Engineer: How does an antibody grip helices that mix charged side chains with greasy ones, where covering a hydrophobic patch can also bury a charge? The target is 50S ribosomal protein L29 from Planctomycetota.

Target sequence: MTELLTAEAYEQTKEKLRDLEVRLAEIEKRTDLVPRHLANVRRSYKMMMRQYLEETKLYEAKQLKQNR

Starting Fv: VH: QVQLQQWGAGLLKPSETLSLTCGVYGESLSGYYWSWVRQPPGKRLEWIGEIKHGRSPKYHPSLKSRVTISLDMSKNQFSLNLTSVTAADTAVYFCARWDDDLLGGFDPWGQGTLVTVSS VL: DIQMTQSPSFVSASVGDRVTITCRASQGILNMLAWYQQKPGKAPKLVIYAASFPQSGVPSRFSGSGSGTEFTLTISSLQPEDFATYYCQHLDNNRSFGQGTKLEIK

Structure prediction before any mutation:
Amino acid sequence: MTELLTAEAYEQTKEKLRDLEVRLAEIEKRTDLVPRHLANVRRSYKMMMRQYLEETKLYEAKQLKQNR
Amino acid sequence: QVQLQQWGAGLLKPSETLSLTCGVYGESLSGYYWSWVRQPPGKRLEWIGEIKHGRSPKYHPSLKSRVTISLDMSKNQFSLNLTSVTAADTAVYFCARWDDDLLGGFDPWGQGTLVTVSS
Amino acid sequence: DIQMTQSPSFVSASVGDRVTITCRASQGILNMLAWYQQKPGKAPKLVIYAASFPQSGVPSRFSGSGSGTEFTLTISSLQPEDFATYYCQHLDNNRSFGQGTKLEIK
Repeated sequence: MTELLTAEAYEQTKEKLRDLEVRLAEIEKRTDLVPRHLANVRRSYKMMMRQYLEETKLYEAKQLKQNR
Repeated sequence: QVQLQQWGAGLLKPSETLSLTCGVYGESLSGYYWSWVRQPPGKRLEWIGEIKHGRSPKYHPSLKSRVTISLDMSKNQFSLNLTSVTAADTAVYFCARWDDDLLGGFDPWGQGTLVTVSS
Repeated sequence: DIQMTQSPSFVSASVGDRVTITCRASQGILNMLAWYQQKPGKAPKLVIYAASFPQSGVPSRFSGSGSGTEFTLTISSLQPEDFATYYCQHLDNNRSFGQGTKLEIK
């Protein structure tokens, strides 16, 4: 179950998500990885990115209610 | 194909500086984190810190005031300095590579160097 | 700091047995966990990375599972060369290791 982030953790999580996106894009450009290895790495990145995205969306939804 | 070999003095007196070097063979230092890990006799592995070319080193908070990890790009080596040693610093010290971009673990490792600090 | 706790500390088993070793993180670490095998006098050898992916050259009898805070390493049919100490490591902040699980011949 995803816990609600603090404001500081929210900003850190957004930075982590952007960093993962950049790193994955660079990894997709590599030609020295065997296909199975690249698939494993891609799957792990997508899992982490999905979790961070869910955390940020939960925080944003709560902030919209609180700022009414 | 990548191999790490390490060297340095293995017997120290209290207050001396531990100095170890790890040579990297079969690839360039750039693109990876290079780490030091130690294992006191009969105890768990302890991460000491890491360095990546072009970034500031990161150290375990409990050792940060005494530890320096450095790269020598021209020799393809990285090093560990730990100042003001005591008997608690007696351990086998390992160097290791970490490819964090590929989300790997530490692989490969150096052969290990036993460092004994006399009491 | 994220603390890693392994259980059990010791396993006594026979060749051919199925063994499961558990690692628990004090905070969620997603899938940022590795498993290592270490024999006396040797450096650790990476077995599993990212919680579930076998390192190149690792026999198929080794598998990893889990995410978040609970992780397992399973050896489906023990071989003589598998008797060793096993460590988990989180690869989030501070790269801490568990205390180890010694797997001994019964």

Analyst: Every structure and binding change here comes from a computer model, not from measurement. Numbering is sequential along each chain; H: and L: mark the binder's heavy and light chains, and target residues have no prefix.

Engineer: In CDR-H3, H:D101 forms a salt bridge with R23 and a backbone hydrogen bond to Y45, while H:L103 contacts S44, Y45 and M48. In CDR-L1, L:M32 touches M48. With H:D101L, H:L103P and L:M32Q, is the complex more or less stable?

Analyst: More stable, by prediction, so this becomes the current lead. H:L101 packs against R23 and E26 and keeps the backbone bond, H:P103 covers V41, S44 and Y45, and L:Q32 stays on M48. H:D99 gains a salt bridge to R30. This design alone cannot apportion the credit.

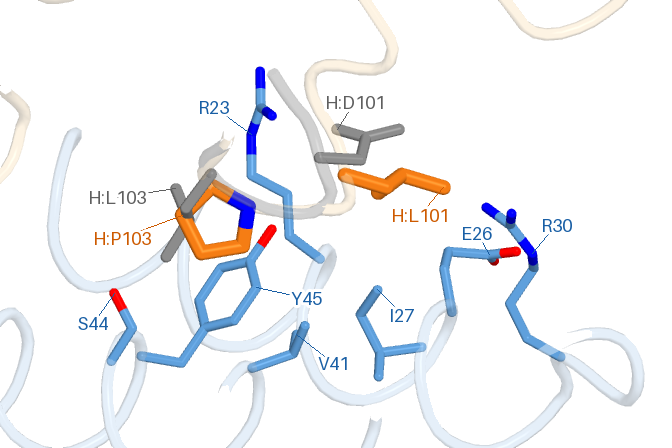
H:D101L and H:L103P near R23, E26, V41, S44 and Y45, with old side chains gray, new ones orange and target residues blue. Here and below, any dashes link polar atoms that lie close in one sampled model; only those that persist from model to model count as bonds in the text.

Engineer: Does H:L101D, undoing the leucine on R23 and E26, sacrifice binding strength?

Analyst: Yes, predicted strength falls sharply, and no reliable pose emerges. Leucine probably suits the hydrocarbon stems of those side chains, whereas aspartate brings negative charge near E26.

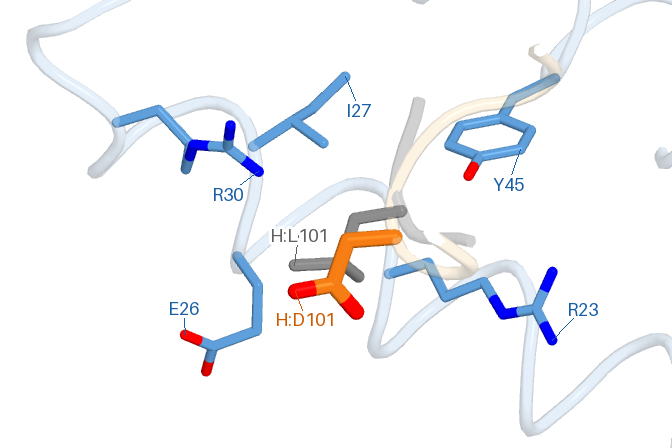
H:L101D beside R23, E26 and Y45.

Engineer: L:F53 in CDR-L2 rests against N40 and R43. Could L:F53H give a tighter hold?

Analyst: No, the modelled hold is far looser, and the binder's placement is uncertain. A smaller, more polar ring may cover those residues poorly.

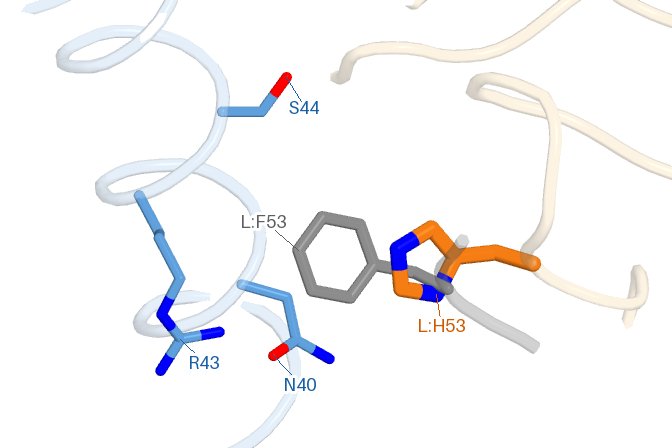
L:F53H beside N40, R43 and S44.

Engineer: H:L101 lies on R23 and E26, L:N31 hydrogen-bonds to S44, and L:D92 in CDR-L3 has no lasting contact. Do H:L101I, L:N31F and L:D92T together weaken or strengthen binding?

Analyst: They greatly weaken predicted binding, leaving no trustworthy pose. Phenylalanine cannot make asparagine's hydrogen bond, and isoleucine branches differently from leucine, but neither is tested alone.

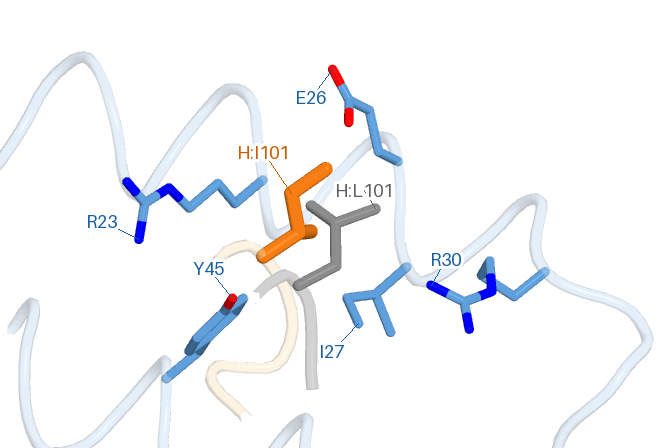
H:L101I near R23, E26 and Y45.

Engineer: With only L:D92T, at that noncontacting position, is the complex more or less stable?

Analyst: About equally stable in the model, and the current lead stays. Threonine makes no lasting contact either, so the previous loss probably involves the other mutations.

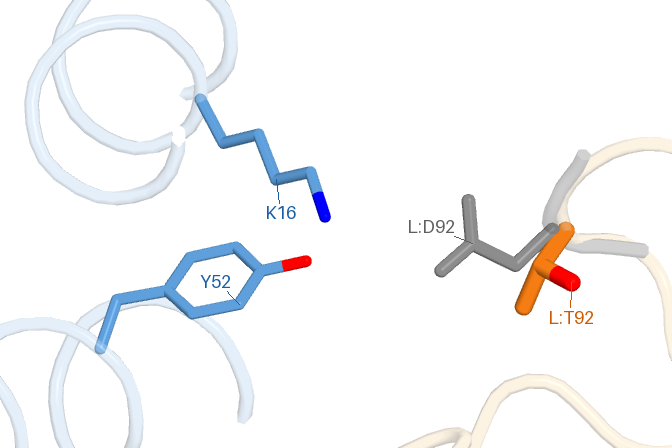
L:D92T with K16 and Y52.

Engineer: H:D100 holds R23 by a salt bridge and a backbone hydrogen bond, L:N31 bonds to S44, and L:A50 grazes S44. Does combining H:D100G, L:N31S and L:A50E sacrifice strength?

Analyst: Yes, expected strength drops, and the pose is unresolved. Glycine cannot form the salt bridge, though the shorter serine or bulkier glutamate could also be responsible.

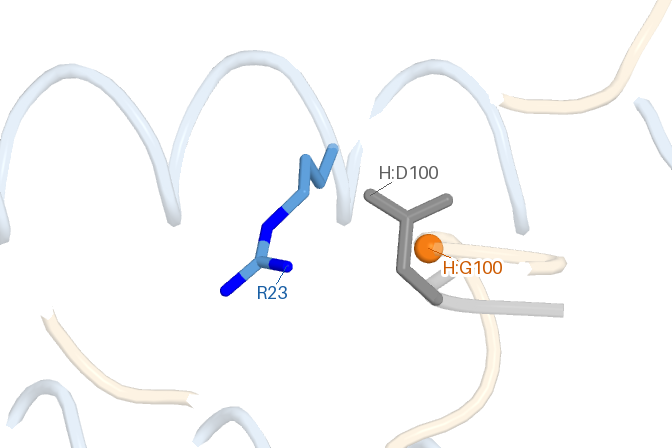
H:D100G beside R23.

Engineer: H:P103 sits against V41, S44 and Y45. Could H:P103G tighten the hold?

Analyst: No, a looser hold is predicted. Glycine only brushes Y45, and probably costs both packing surface and loop rigidity.

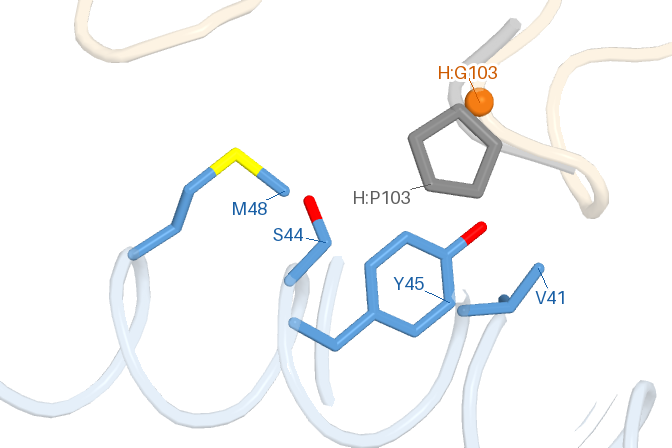
H:P103G near V41, S44 and Y45.

Engineer: H:D100 pairs with R23, H:L101 packs against R23 and E26, and framework residue L:Y49 touches H37. Do H:D100S, H:L101E and L:Y49F weaken or strengthen binding?

Analyst: They weaken it greatly in the prediction, with no dependable pose. A salt-bridging group, a hydrophobic side chain and a hydroxyl all go at once, so the cause is unclear.

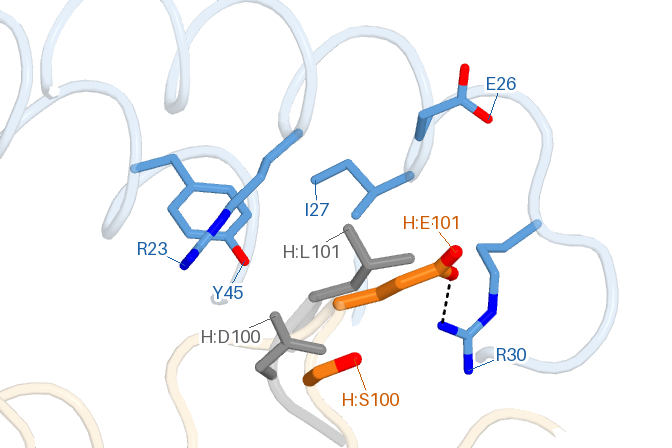
H:D100S and H:L101E near R23, E26 and R30.

Engineer: If H:L101E alone replaces the leucine on R23 and E26, is the complex more or less stable?

Analyst: Less stable, as computed. Glutamate keeps the backbone bond to Y45 and forms a salt bridge with R30, and H:L102 gains a backbone bond to Y45. But H:D100 loses its salt bridge to R23. The new polar contacts apparently do not repay that loss and the leucine's packing.

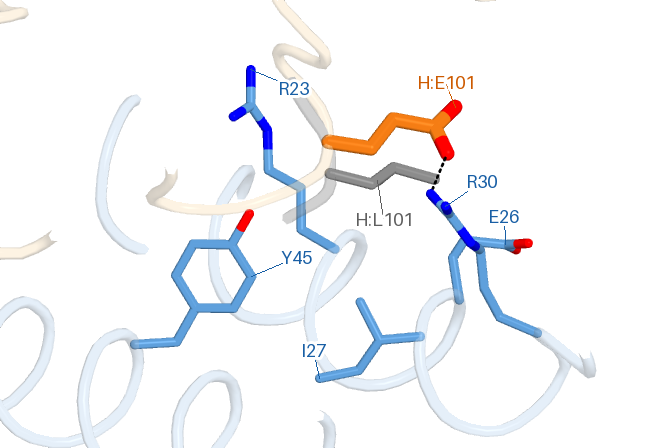
H:L101E among R23, E26, R30 and Y45.

Engineer: Does H:P103V, replacing the proline on V41, S44 and Y45, sacrifice strength?

Analyst: Yes, predicted strength declines. No convincing pose is available to explain it, though valine's branch next to the backbone may fit this loop badly.

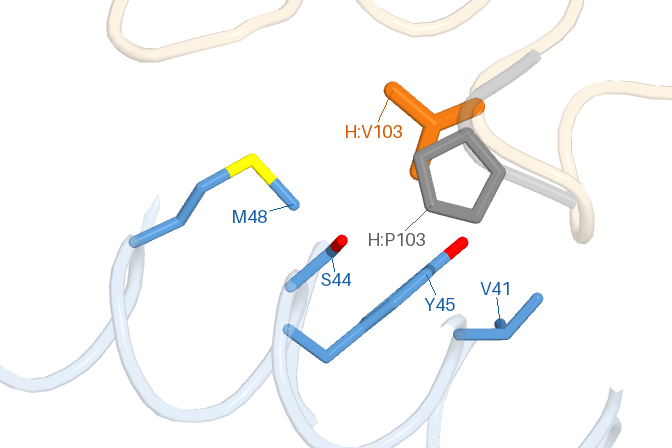
H:P103V near V41, S44 and Y45.

Engineer: Could H:P103L, restoring leucine against the same patch, give a tighter hold?

Analyst: No, the modelled hold stays similar, so proline remains. Leucine contacts S44, Y45 and M48, and L:Q32 gains a hydrogen bond to Y52, while H:L102 loses V41 and L:F53 loses R43. These changes seem to balance, suggesting proline is not the main source of the earlier gain.

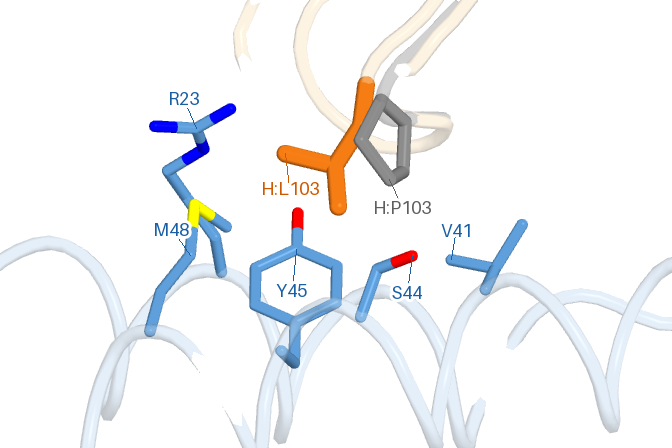
H:P103L near S44, Y45 and M48.

Engineer: L:L30 in CDR-L1 packs against M48, Q51 and Y52. Does L:L30V weaken or strengthen binding?

Analyst: It strengthens predicted binding and joins the current lead. Valine keeps those contacts and adds M47, perhaps because a compact side chain lets the loop settle against the helix.

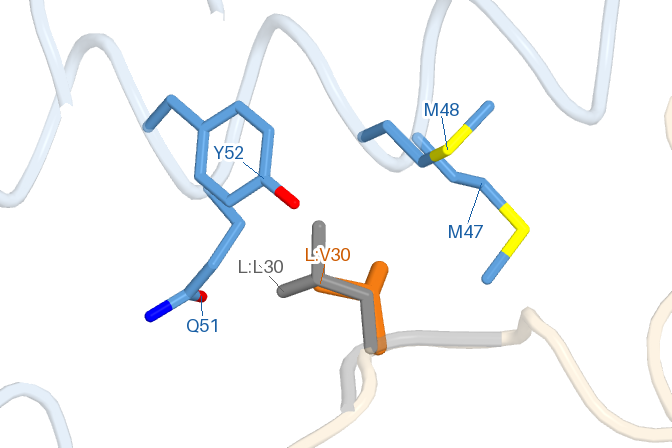
L:L30V against M47, M48, Q51 and Y52.

Engineer: H:L101 now touches R23, E26, I27 and R30. With H:L101D in this background, is the complex more or less stable?

Analyst: Less stable, the model says. Aspartate keeps only the backbone bond to Y45. H:L102 picks up R30 and a backbone bond to Y45, and L:F53 reaches S44, but these apparently cannot replace the leucine's packing.

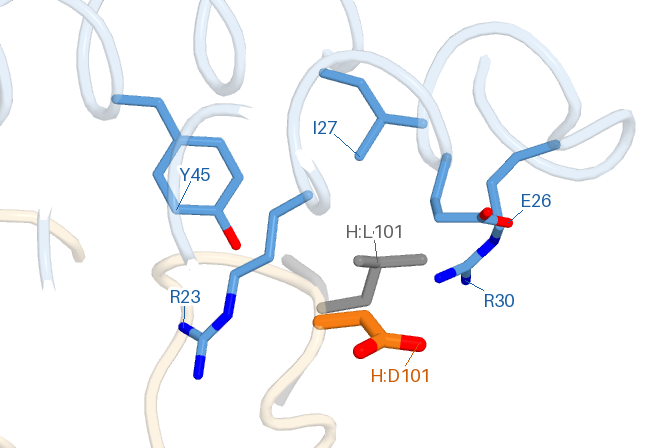
H:L101D near R23, E26, I27, R30 and Y45.

Engineer: L:Y49 now lies against H37 and N40 and hydrogen-bonds to N40. Does L:Y49L sacrifice strength?

Analyst: Yes, computed strength drops. Leucine makes no persistent contact, although L:N93 gains a hydrogen bond to K16. Tyrosine's reach and hydroxyl probably both suit these polar neighbours.

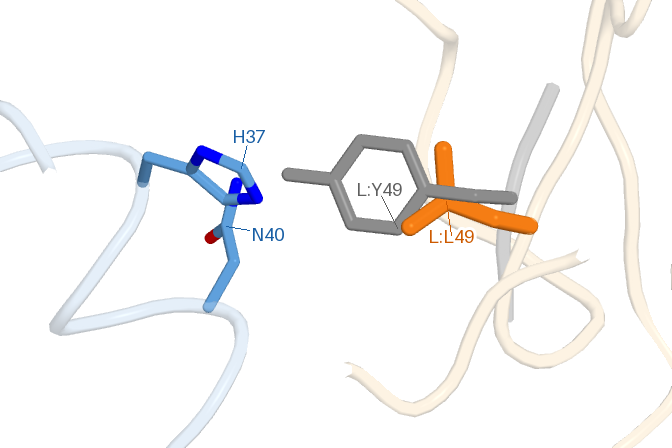
L:Y49L beside H37 and N40.

Engineer: L:N31 hydrogen-bonds to S44 and touches M47. Could L:N31D tighten the hold?

Analyst: Yes, a tighter hold is predicted, and it enters the current lead. Aspartate keeps both contacts and also packs against S44, which gains a hydrogen bond from L:Q32. H:P103 loses Y45 and L:V30 loses Y52. A carboxylate may accept the serine's hydrogen bond more strongly than an amide does.

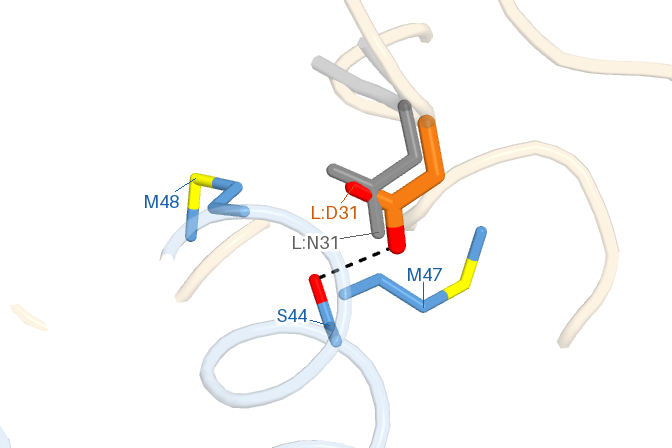
L:N31D beside S44 and M47.

Engineer: L:V30 contacts M47, M48 and Q51. Does L:V30F weaken or strengthen binding?

Analyst: It weakens modelled binding. Phenylalanine keeps those contacts and reaches Y52, but L:F53 loses R43. The extra bulk may shift the light chain, consistent with valine also outdoing leucine.

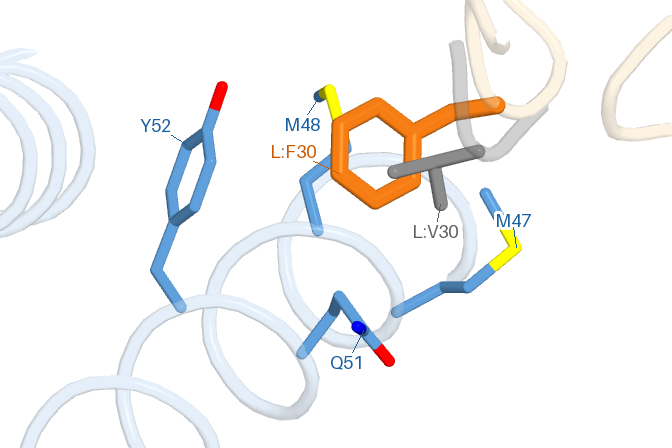
L:V30F against M47, M48, Q51 and Y52.

Engineer: L:N94 in CDR-L3 has no stable target contact. With L:N94G, is the complex more or less stable?

Analyst: About equally stable by prediction, so asparagine stays. H:P103 regains Y45, but glycine itself remains off the interface, which probably explains the steady result.

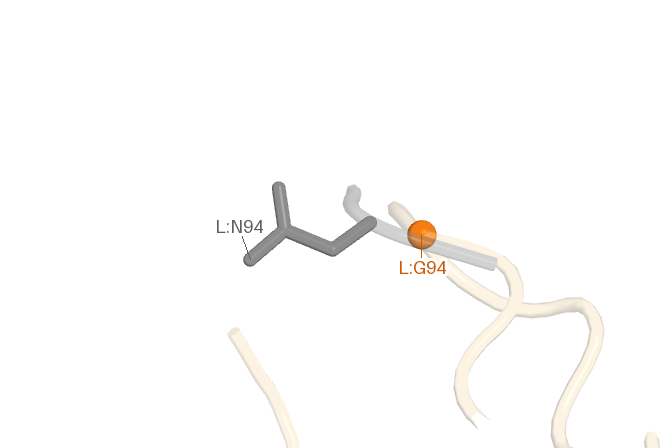
L:N94G, with the old binder overlaid on the new pose and no target residue close enough to draw.

Engineer: Which design is best overall?

Analyst: The one carrying H:D101L, H:L103P, L:L30V, L:N31D and L:M32Q. It is predicted to bind far better than the starting Fv, with moderate confidence in its interface.

Its sequence: VH: QVQLQQWGAGLLKPSETLSLTCGVYGESLSGYYWSWVRQPPGKRLEWIGEIKHGRSPKYHPSLKSRVTISLDMSKNQFSLNLTSVTAADTAVYFCARWDDLLPGGFDPWGQGTLVTVSS VL: DIQMTQSPSFVSASVGDRVTITCRASQGIVDQLAWYQQKPGKAPKLVIYAASFPQSGVPSRFSGSGSGTEFTLTISSLQPEDFATYYCQHLDNNRSFGQGTKLEIK

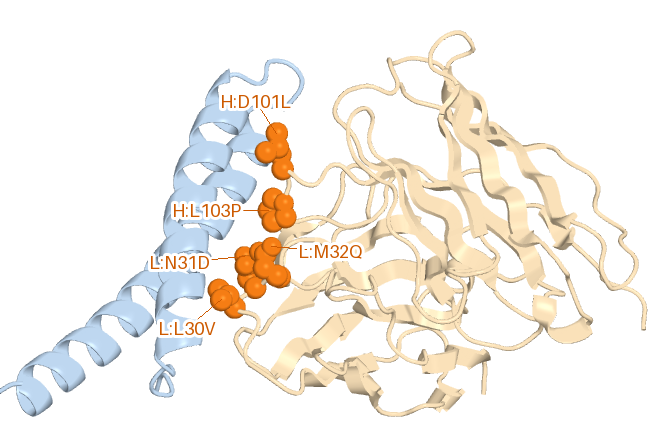
The whole complex, with the target pale blue, the binder pale orange and side chains that differ from the start as orange spheres.

Engineer: What does this target want from a binder?

Analyst: In CDR-H3, the predictions favor leucine at H:101 against R23 and E26, and proline or leucine at H:103 by S44. The best design also pairs H:D99 with R30 and H:D100 with R23, and packs H:L102 against L33 and V41, though none of these is tested alone.

On the light chain, they favor compact valine at L:30 on the methionines and aspartate at L:31 bonding to S44, supported by L:Q32. They also favor keeping the aromatic L:Y49 on H37 and N40, and L:F53 on N40 and R43. The mutations tried at L:92 and L:94 matter little.

They argue against acids at H:101 despite the nearby arginines, glycine or valine at H:103, bulk at L:30, leucine at L:49 and histidine at L:53.